# Fitting a nanobody to a YlxR family protein

The surface this nanobody covers has two main parts: a short strand with the loop that follows it, and one face of a helix. They belong to a YlxR family protein from Chloroflexota, whose sequence here may represent a single domain.

Target sequence: MRTSSRPAAGGRPRPQRTCVACRQEADQSSLVRIVRTAEGRVQVDERGKAAGRGAYLHPSAACWQRGVAGPLQGALRVTLEESDREALRAYAGRFTAPGADGHTDGDIEASV

Starting nanobody: QVQLVESGGGLVQAGDSLRLSCAASGRTDNIILLGWFRQAPGKERERVASISTSDGDTDYADSVKGRFTISRDNAKRTLYLQMNTLKPEDTAVYYCAALASEVKLYWGQGTQVTVSS

Structure prediction before any mutation:
């Protein structure tokens, strides 16, 4: 997969990745990487340095719920067993607060 | 592999406090999240609280916010749940859980908490 990047001011690149759930592009550092290992198992890669095929999700409950339901399996080219899904849902529990997810849906309502 | 052993459950009255402990042994350097879950009879298991091992960020189910506090002591490899202002609806088996980075959840055997009115 070809990585996308945009130079920041000062010339340092900021790699862009697409969240597999919502399909929005974001800085790689703002997403959680999930990787398929050489053994074909999945791993949450909080540091972004693990070897293997990677997929990315916003740190939000909505993106994890959607991603674990299907898109994550396709992106990693693995079969997710129910135990894998249970573990990933447990991880996503940390993103339940609105301000903690760092992600806002693109549809902004101007209501009170 | 991590092994988890809960303690501190029991029978208490509504309004009481109780502190649960979870001792971890074995390999813990790959653990990225620690938490407490509970399951009442006839209900699905639910998340109660969690704490990230990398930044200490905590999260709570709405039903326990302001009453329960998760904490850990890294030196003792122990996770705690302080439960204040207990209610009969808090009656459940409480499980300690650890999530390893390789997407594997480890569970303790659970400790019963019973809150009588």
């Amino acid at each position: 997969m070809r990585t996308s990047s945009r130079p920041a001011a000062g010339g340092r690149p900021r790699p862009q990745r697409t969240c597999v759930a919502c399909r929005q592009e974001a800085d790689q550092s703002s997403l959680v990487r999930i990787v398929r290992t050489a053994e074909g198992r999945v791993q949450v890669d909080e540091r972004g340095k693990a070897a293997g095929r990677g997929a990315y999700l916003h740190p939000s409950a909505a993106c994890w719920q959607r991603g674990v339901a299907g898109p994550l399996q396709g992106a990693l080219r693995v079969t997710l067993e129910e135990s894998d899904r249970e573990a990933l849902r447990a991880y996503a529990g940390r993103f339940t607060a609105p301000g903690a997810d760092g992600h806002t849906d693109g549809d902004i309502e101007a209501s009170v | 592999q991590v092994q988890l052993v809960e303690s501190g459950g029991g029978l208490v009255q509504a309004g009481d406090s109780l502190r649960l402990s979870c001792a971890a042994s074995g390999r813990t350097d790959n653990i990225i999240l620690l938490g407490w879950f509970r399951q009442a009879p006839g209900k699905e298991r639910e998340r109660v609280a969690s704490i990230s091992t990398s930044d200490g960020d905590t999260d709570y189910a709405d039903s326990v916010k302001g009453r329960f506090t998760i904490s850990r002591d890294n030196a003792k490899r122990t996770l705690y749940l302080q439960m204040n202002t207990l209610k009969p609806e808090d009656t459940a088996v409480y499980y300690c859980a650890a999530l390893a980075s390789e997407v594997k959840l480890y569970w303790g055997q659970g400790t019963q908490v019973t809150v009588s009115s």

Nothing here was measured in a laboratory: the structures are computed, and so is the verdict on every mutation. Residues are numbered sequentially along each chain, without an antibody numbering scheme. Mutations are always in the binder, and each variant is built on and compared with the best design so far.

## 1. S50→Y

S50, in CDR2, only grazes the target's R94. Suppose someone says that S50→Y would impair recognition of the target. Is that true?

True: recognition is predicted to suffer, so serine stays. The tyrosine lies against the target's A90 and G93 and hydrogen bonds to the A90 backbone. Elsewhere, binder D59 loses its hydrogen bond to T96, and binder L105 its contact with A87. The ring probably makes room for itself at the expense of existing contacts.

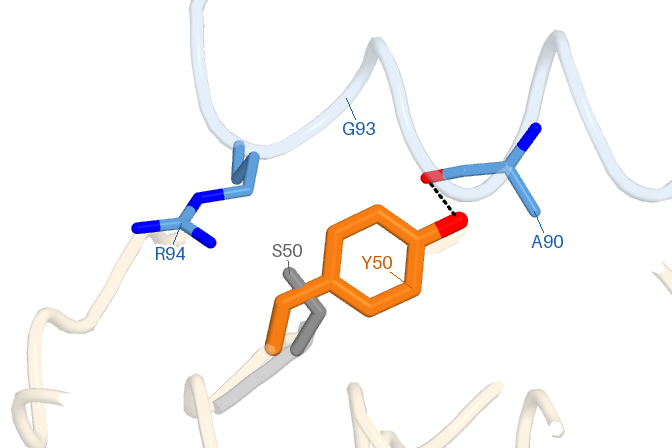
S50→Y beside the target's A90, G93 and R94, with the old side chain gray, the new one orange and target residues blue. Throughout, dashed lines are the polar contacts of just the one model drawn; the description keeps to bonds found in a majority of the models.

## 2. E102→R

E102, in CDR3, brushes V42 and Q43 on the target's strand. Would you expect E102→R to help this binder engage the target?

No, it should hinder engagement severely, and it is dropped. The model cannot place this variant with confidence. Repulsion from the target's nearby R41 is conceivable, but such light original contacts do not explain the result.

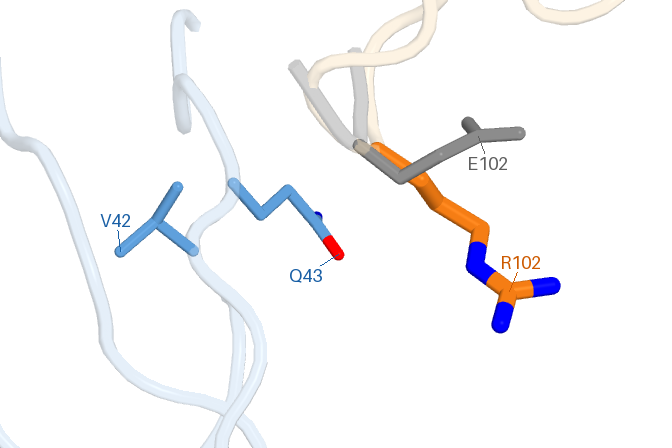
E102→R near the target's V42 and Q43, with the variant laid onto the earlier design's pose.

## 3. D59→N

D59, in CDR2, rests against the target's R94 and hydrogen bonds to T96, just past the helix. How would you describe the impact of D59→N on binding?

Positive, the prediction says, and this becomes the best design so far. Asparagine keeps both contacts and adds a hydrogen bond to the R94 backbone. Its amide can donate hydrogen bonds, which aspartate cannot, and that may suit the exposed carbonyls at a helix end. Binder S54 also gains a hydrogen bond to E46 and binder D57 a salt bridge to R94, while binder R45 loses its salt bridge to E86.

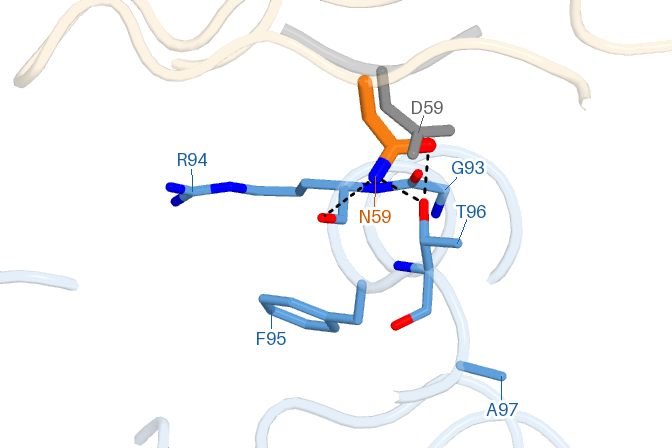
D59→N alongside target residues G93 through A97.

## 4. I32→Y and V103→L

I32, in CDR1, touches the target's V44 and Y91. V103, in CDR3, sits between strand and helix against the target's V42, Q43, D84 and L88. Is it true that I32→Y with V103→L would impair recognition?

Yes, predicted recognition falls sharply, and neither mutation is kept. No reliable binding arrangement emerges. Both side chains grow, so crowding is plausible, but we cannot tell which is responsible.

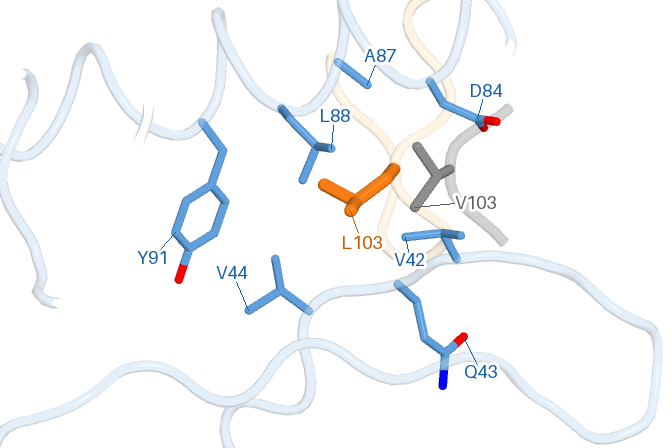
V103→L among the target's V42, Q43, V44, D84, A87, L88 and Y91.

## 5. L99→F and L105→Q

Two CDR3 leucines lie on the target's helix, L99 against A87 and Y91, and L105 against E86, A87 and A90. Should L99→F with L105→Q help the binder engage?

No, engagement is expected to be much poorer, so both leucines remain. The binder docks differently: F99 meets the target's S83 and A87, while Q105 touches S83 and hydrogen bonds to it and to D84. A bulky ring, a polar amide or both may fit this alanine-rich face badly.

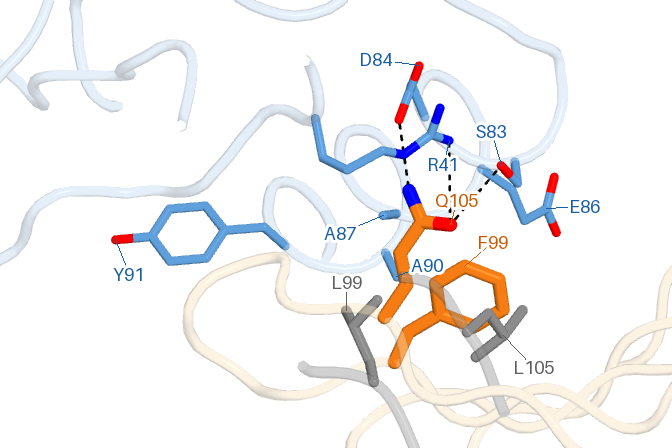
L99→F and L105→Q with the target's R41, S83, D84, E86, A87, A90 and Y91.

## 6. D57→S and S101→R

D57, in CDR2, forms a salt bridge with the target's R94. S101, in CDR3, makes a backbone-to-backbone hydrogen bond with the target's V44. What impact would D57→S with S101→R have on binding?

A positive one in the model, and both mutations are carried forward. S57 hydrogen bonds to R94, and R101 preserves the backbone link to V44. The pair makes the binder less negative, which might suit a site containing several acidic residues. The contacts show no clear gain, however, and neither mutation can take sole credit.

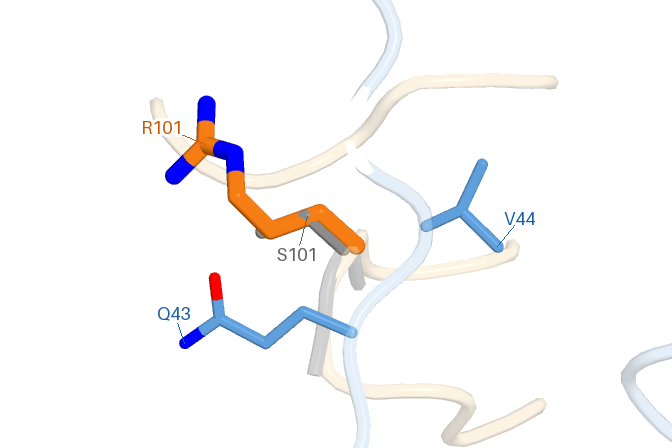
S101→R next to the target's Q43 and V44.

## 7. D55→T and E102→D

D55, in CDR2, has its own salt bridge to the target's R94, and E102 now rests against the target's Q43. The claim is that D55→T with E102→D would impair recognition. Does it hold?

It does: the computed loss is large, and the pair is discarded. The variant's position on the target is uncertain. Threonine cannot form the salt bridge and aspartate has less reach than glutamate, so either could matter.

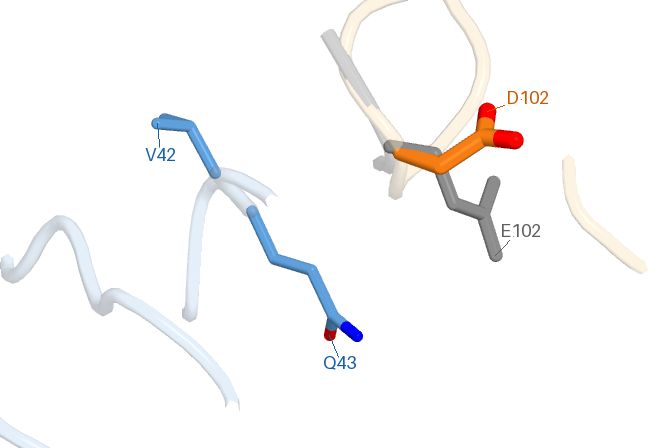
E102→D near the target's V42 and Q43.

## 8. E102→W

E102 still lies against the target's Q43. Would you expect E102→W to help engagement?

No, it should hinder it, and glutamate stays. Tryptophan contacts the target's R41 in place of Q43, and binder I32 loses touch with E46. Taken with the arginine and aspartate variants, this suggests that both glutamate's length and its charge may suit the spot.

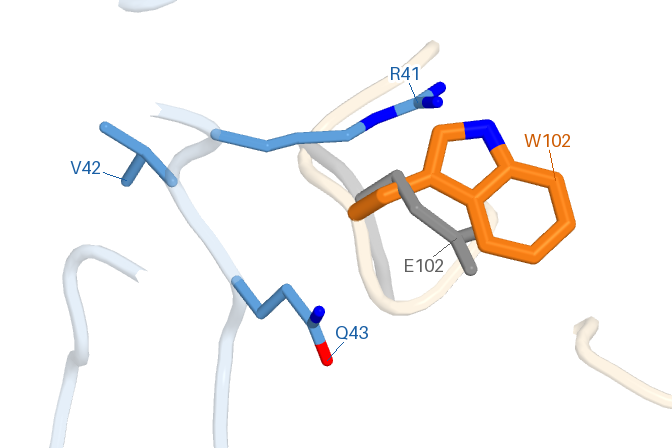
E102→W beside the target's R41, V42 and Q43.

## 9. N59→D and R101→S

N59 now touches the target's R94 and T96 and hydrogen bonds to the backbone of each, while R101 pairs with the V44 backbone. How would you describe the impact of restoring the starting residues, with N59→D and R101→S?

Negative, most likely, so N59 and R101 remain. S101 keeps the backbone pairing, but D59 retains only its contact with R94. Binder L33 also parts from Y91, and binder E102 from Q43. The missing hydrogen bonds fit the earlier preference for asparagine, though position 101 may contribute too.

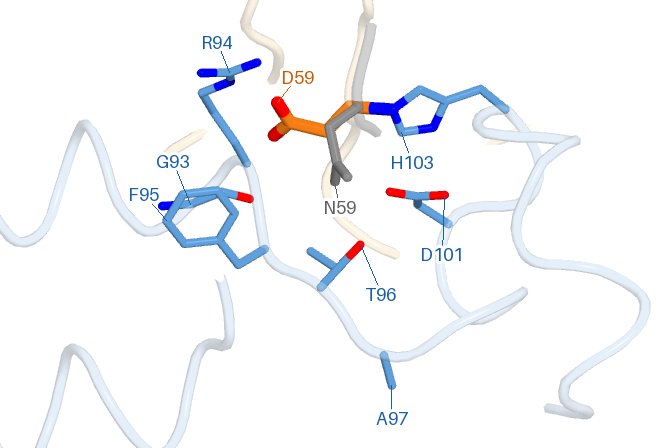
N59→D with target residues G93 through A97 and the target's own D101 and H103.

## 10. L105→R

L105 spans the target's E86, A87 and A90. Would it be true to say that L105→R impairs recognition?

True, and heavily so in the prediction; the variant is set aside. Arginine might have paired with E86, but the binder takes up another orientation. There R105 hydrogen bonds to the target's S83 backbone and approaches the like-charged R41. Two alanines probably offer a charged group little to replace leucine's nonpolar contact.

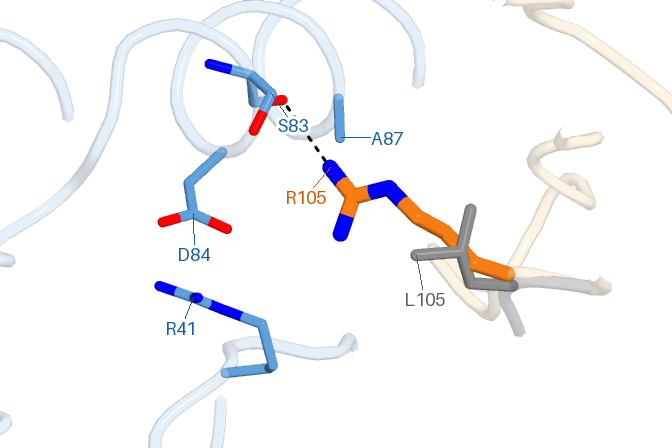
L105→R near the target's R41, S83, D84 and A87, with the old binder laid onto the new pose.

## 11. D55→Q and N59→I

D55 pairs with the charge of the target's R94, and N59 bonds to the backbone at R94 and T96. Would you expect D55→Q with N59→I to help the binder engage?

No, modelled engagement weakens, and neither is retained. Q55 hardly reaches R94, and I59 leans on it without hydrogen bonds. Binder E102 picks up a contact with R41, while binder L33 loses Y91. Losing polar links at both positions is the likely cost, though their shares are unknown.

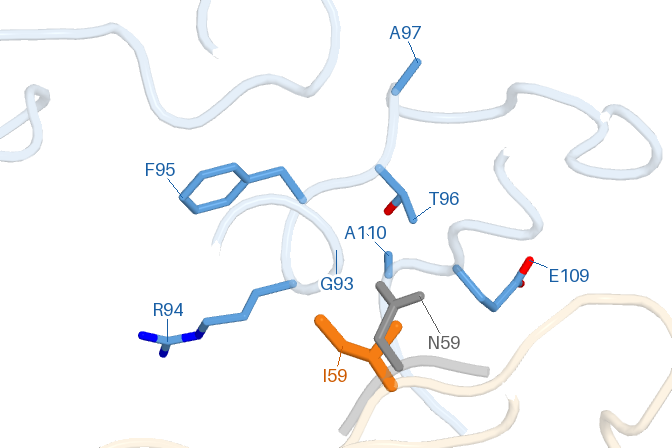
N59→I with target residues G93 through A97, E109 and A110.

## 12. L105→V

We return to L105, lying across the target's E86, A87 and A90. How would you rate the impact of L105→V on binding?

Strongly negative, by prediction, so leucine is kept. Valine touches only A87. It is nonpolar too, but one carbon shorter, and apparently cannot span this stretch of helix.

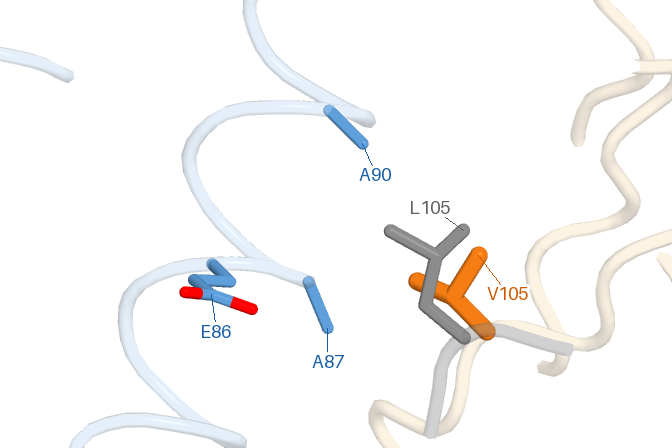
L105→V facing the target's E86, A87 and A90.

## 13. I32→M

I32 contacts the target's V44, E46 and Y91. True or false: I32→M would impair recognition?

True, with a large predicted drop, and isoleucine stays. Methionine keeps V44 and Y91 but loses E46. That alone hardly explains so large an effect. Perhaps a compact, branched side chain fills this space better than a longer, more flexible one.

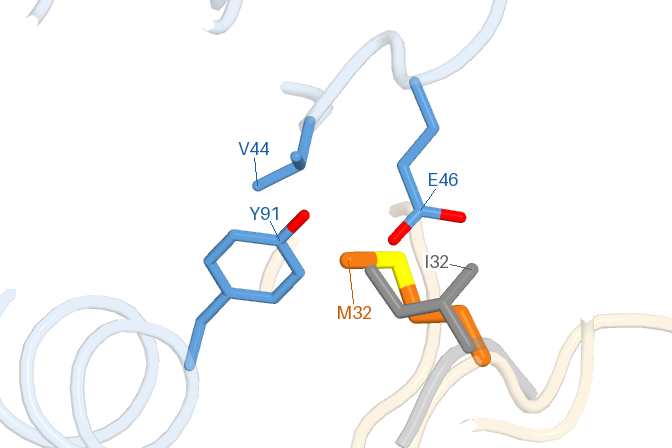
I32→M among the target's V44, E46 and Y91.

## 14. V103→P

V103 nestles among the target's V42, Q43, D84 and L88. Do you expect V103→P to help engagement?

No, it should be a major hindrance, and it is not adopted. Proline reaches only V42 and L88. It probably fills the groove less completely, and its ring may distort CDR3 near the backbone pairing with the target's strand.

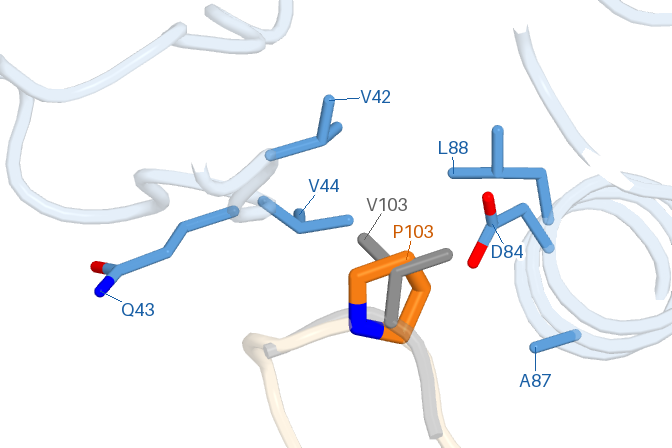
V103→P among the target's V42, Q43, V44, D84, A87 and L88.

## 15. D55→Y

D55 holds its salt bridge to the target's R94. How would you describe the effect of D55→Y on binding?

Negative, according to the computation, so aspartate remains. Tyrosine lies against R94 and against I108 in the target's tail, and hydrogen bonds to the I108 and E109 backbones. Binder S57 loses its hydrogen bond to R94. The new contacts apparently cannot replace the charge pair, which the threonine and glutamine variants also gave up.

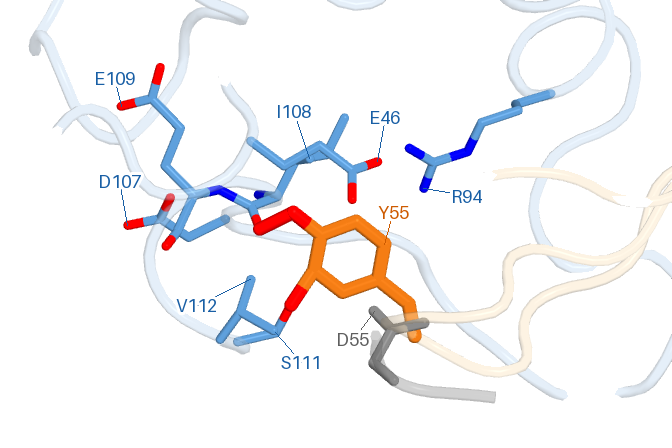
D55→Y with the target's E46, R94, D107, I108, E109, S111 and V112.

## 16. L105→I

L105 covers the target's E86, A87 and A90, and isoleucine has the same atoms, differently branched. Is it true that L105→I would impair recognition?

Yes, recognition is expected to decline, though less than with valine, and leucine stays. Isoleucine keeps E86 and A87 but misses A90. Leucine branches farther from the backbone, which probably lets it cover all three.

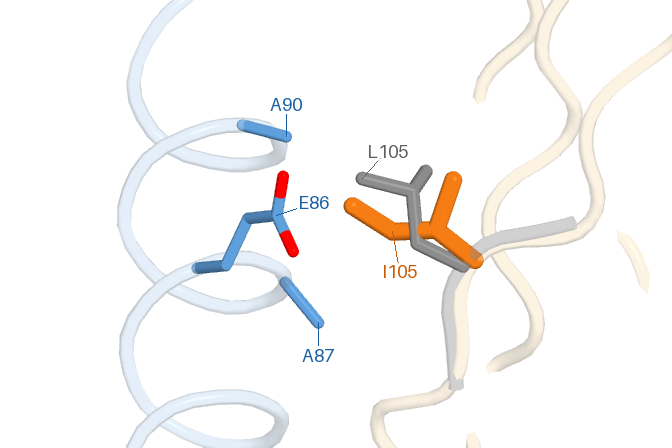
L105→I facing the target's E86, A87 and A90.

## 17. L99→I

L99 sits against the target's A87 and Y91. Would you expect L99→I to help this binder engage the target?

Yes, it should help, and it is carried forward. Isoleucine keeps Y91 and trades A87 for A90, a turn farther along the helix. Its shape may complement binder L105, which already covers A87. The same swap can thus have opposite predicted effects at two positions on one helical face.

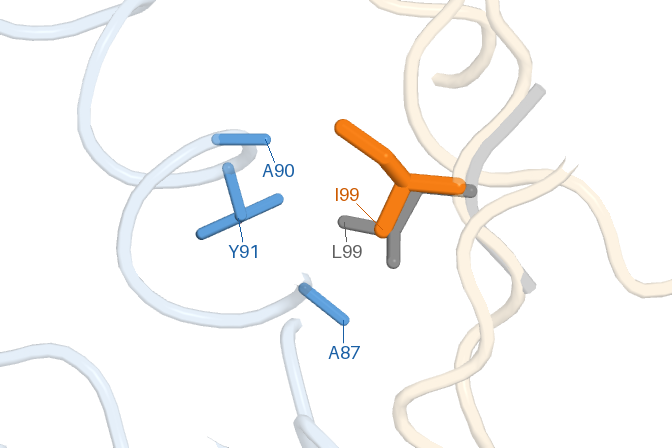
L99→I beside the target's A87, A90 and Y91.

## What this target wants from a binder

The best design overall carries D57→S, D59→N, L99→I and S101→R. It is predicted to bind far better than the starting nanobody, and its interface is modelled with confidence.

Final nanobody: QVQLVESGGGLVQAGDSLRLSCAASGRTDNIILLGWFRQAPGKERERVASISTSDGSTNYADSVKGRFTISRDNAKRTLYLQMNTLKPEDTAVYYCAAIAREVKLYWGQGTQVTVSS

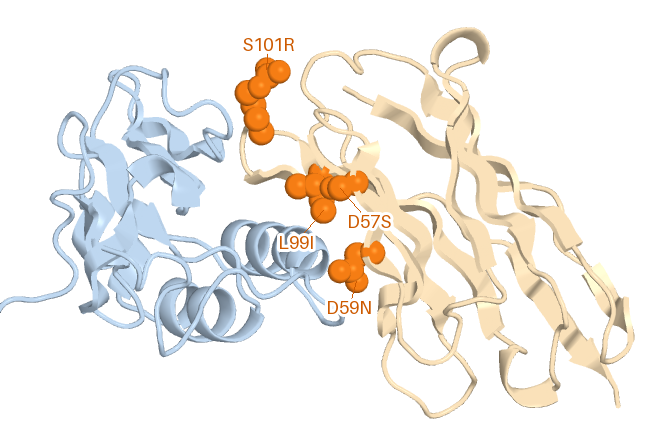
The whole final complex, with the target pale blue, the binder pale orange and side chains that differ from the start as orange spheres.

Across the target's strand and helix, the predictions favor aliphatic side chains of closely matched shape. These are binder I32 against V44, E46 and Y91, I99 against A90 and Y91, V103 between strand and helix, and L105 across E86, A87 and A90. Along the strand, they favor glutamate at binder position 102 beside Q43, while position 101 keeps its backbone bond to V44 with either residue tried.

Around the target's R94 and T96, they favor small polar partners: D55 for the salt bridge and N59 for backbone hydrogen bonds. S57 and R101 are supported as a pair, without separate evidence for either.

What the predictions discourage is aromatic bulk at binder positions 50, 55 and 102, arginine at 102 or 105, proline at 103, and even modest reshaping at 32 or 105. New contacts are a poor reason to accept a mutation when they displace ones that already fit.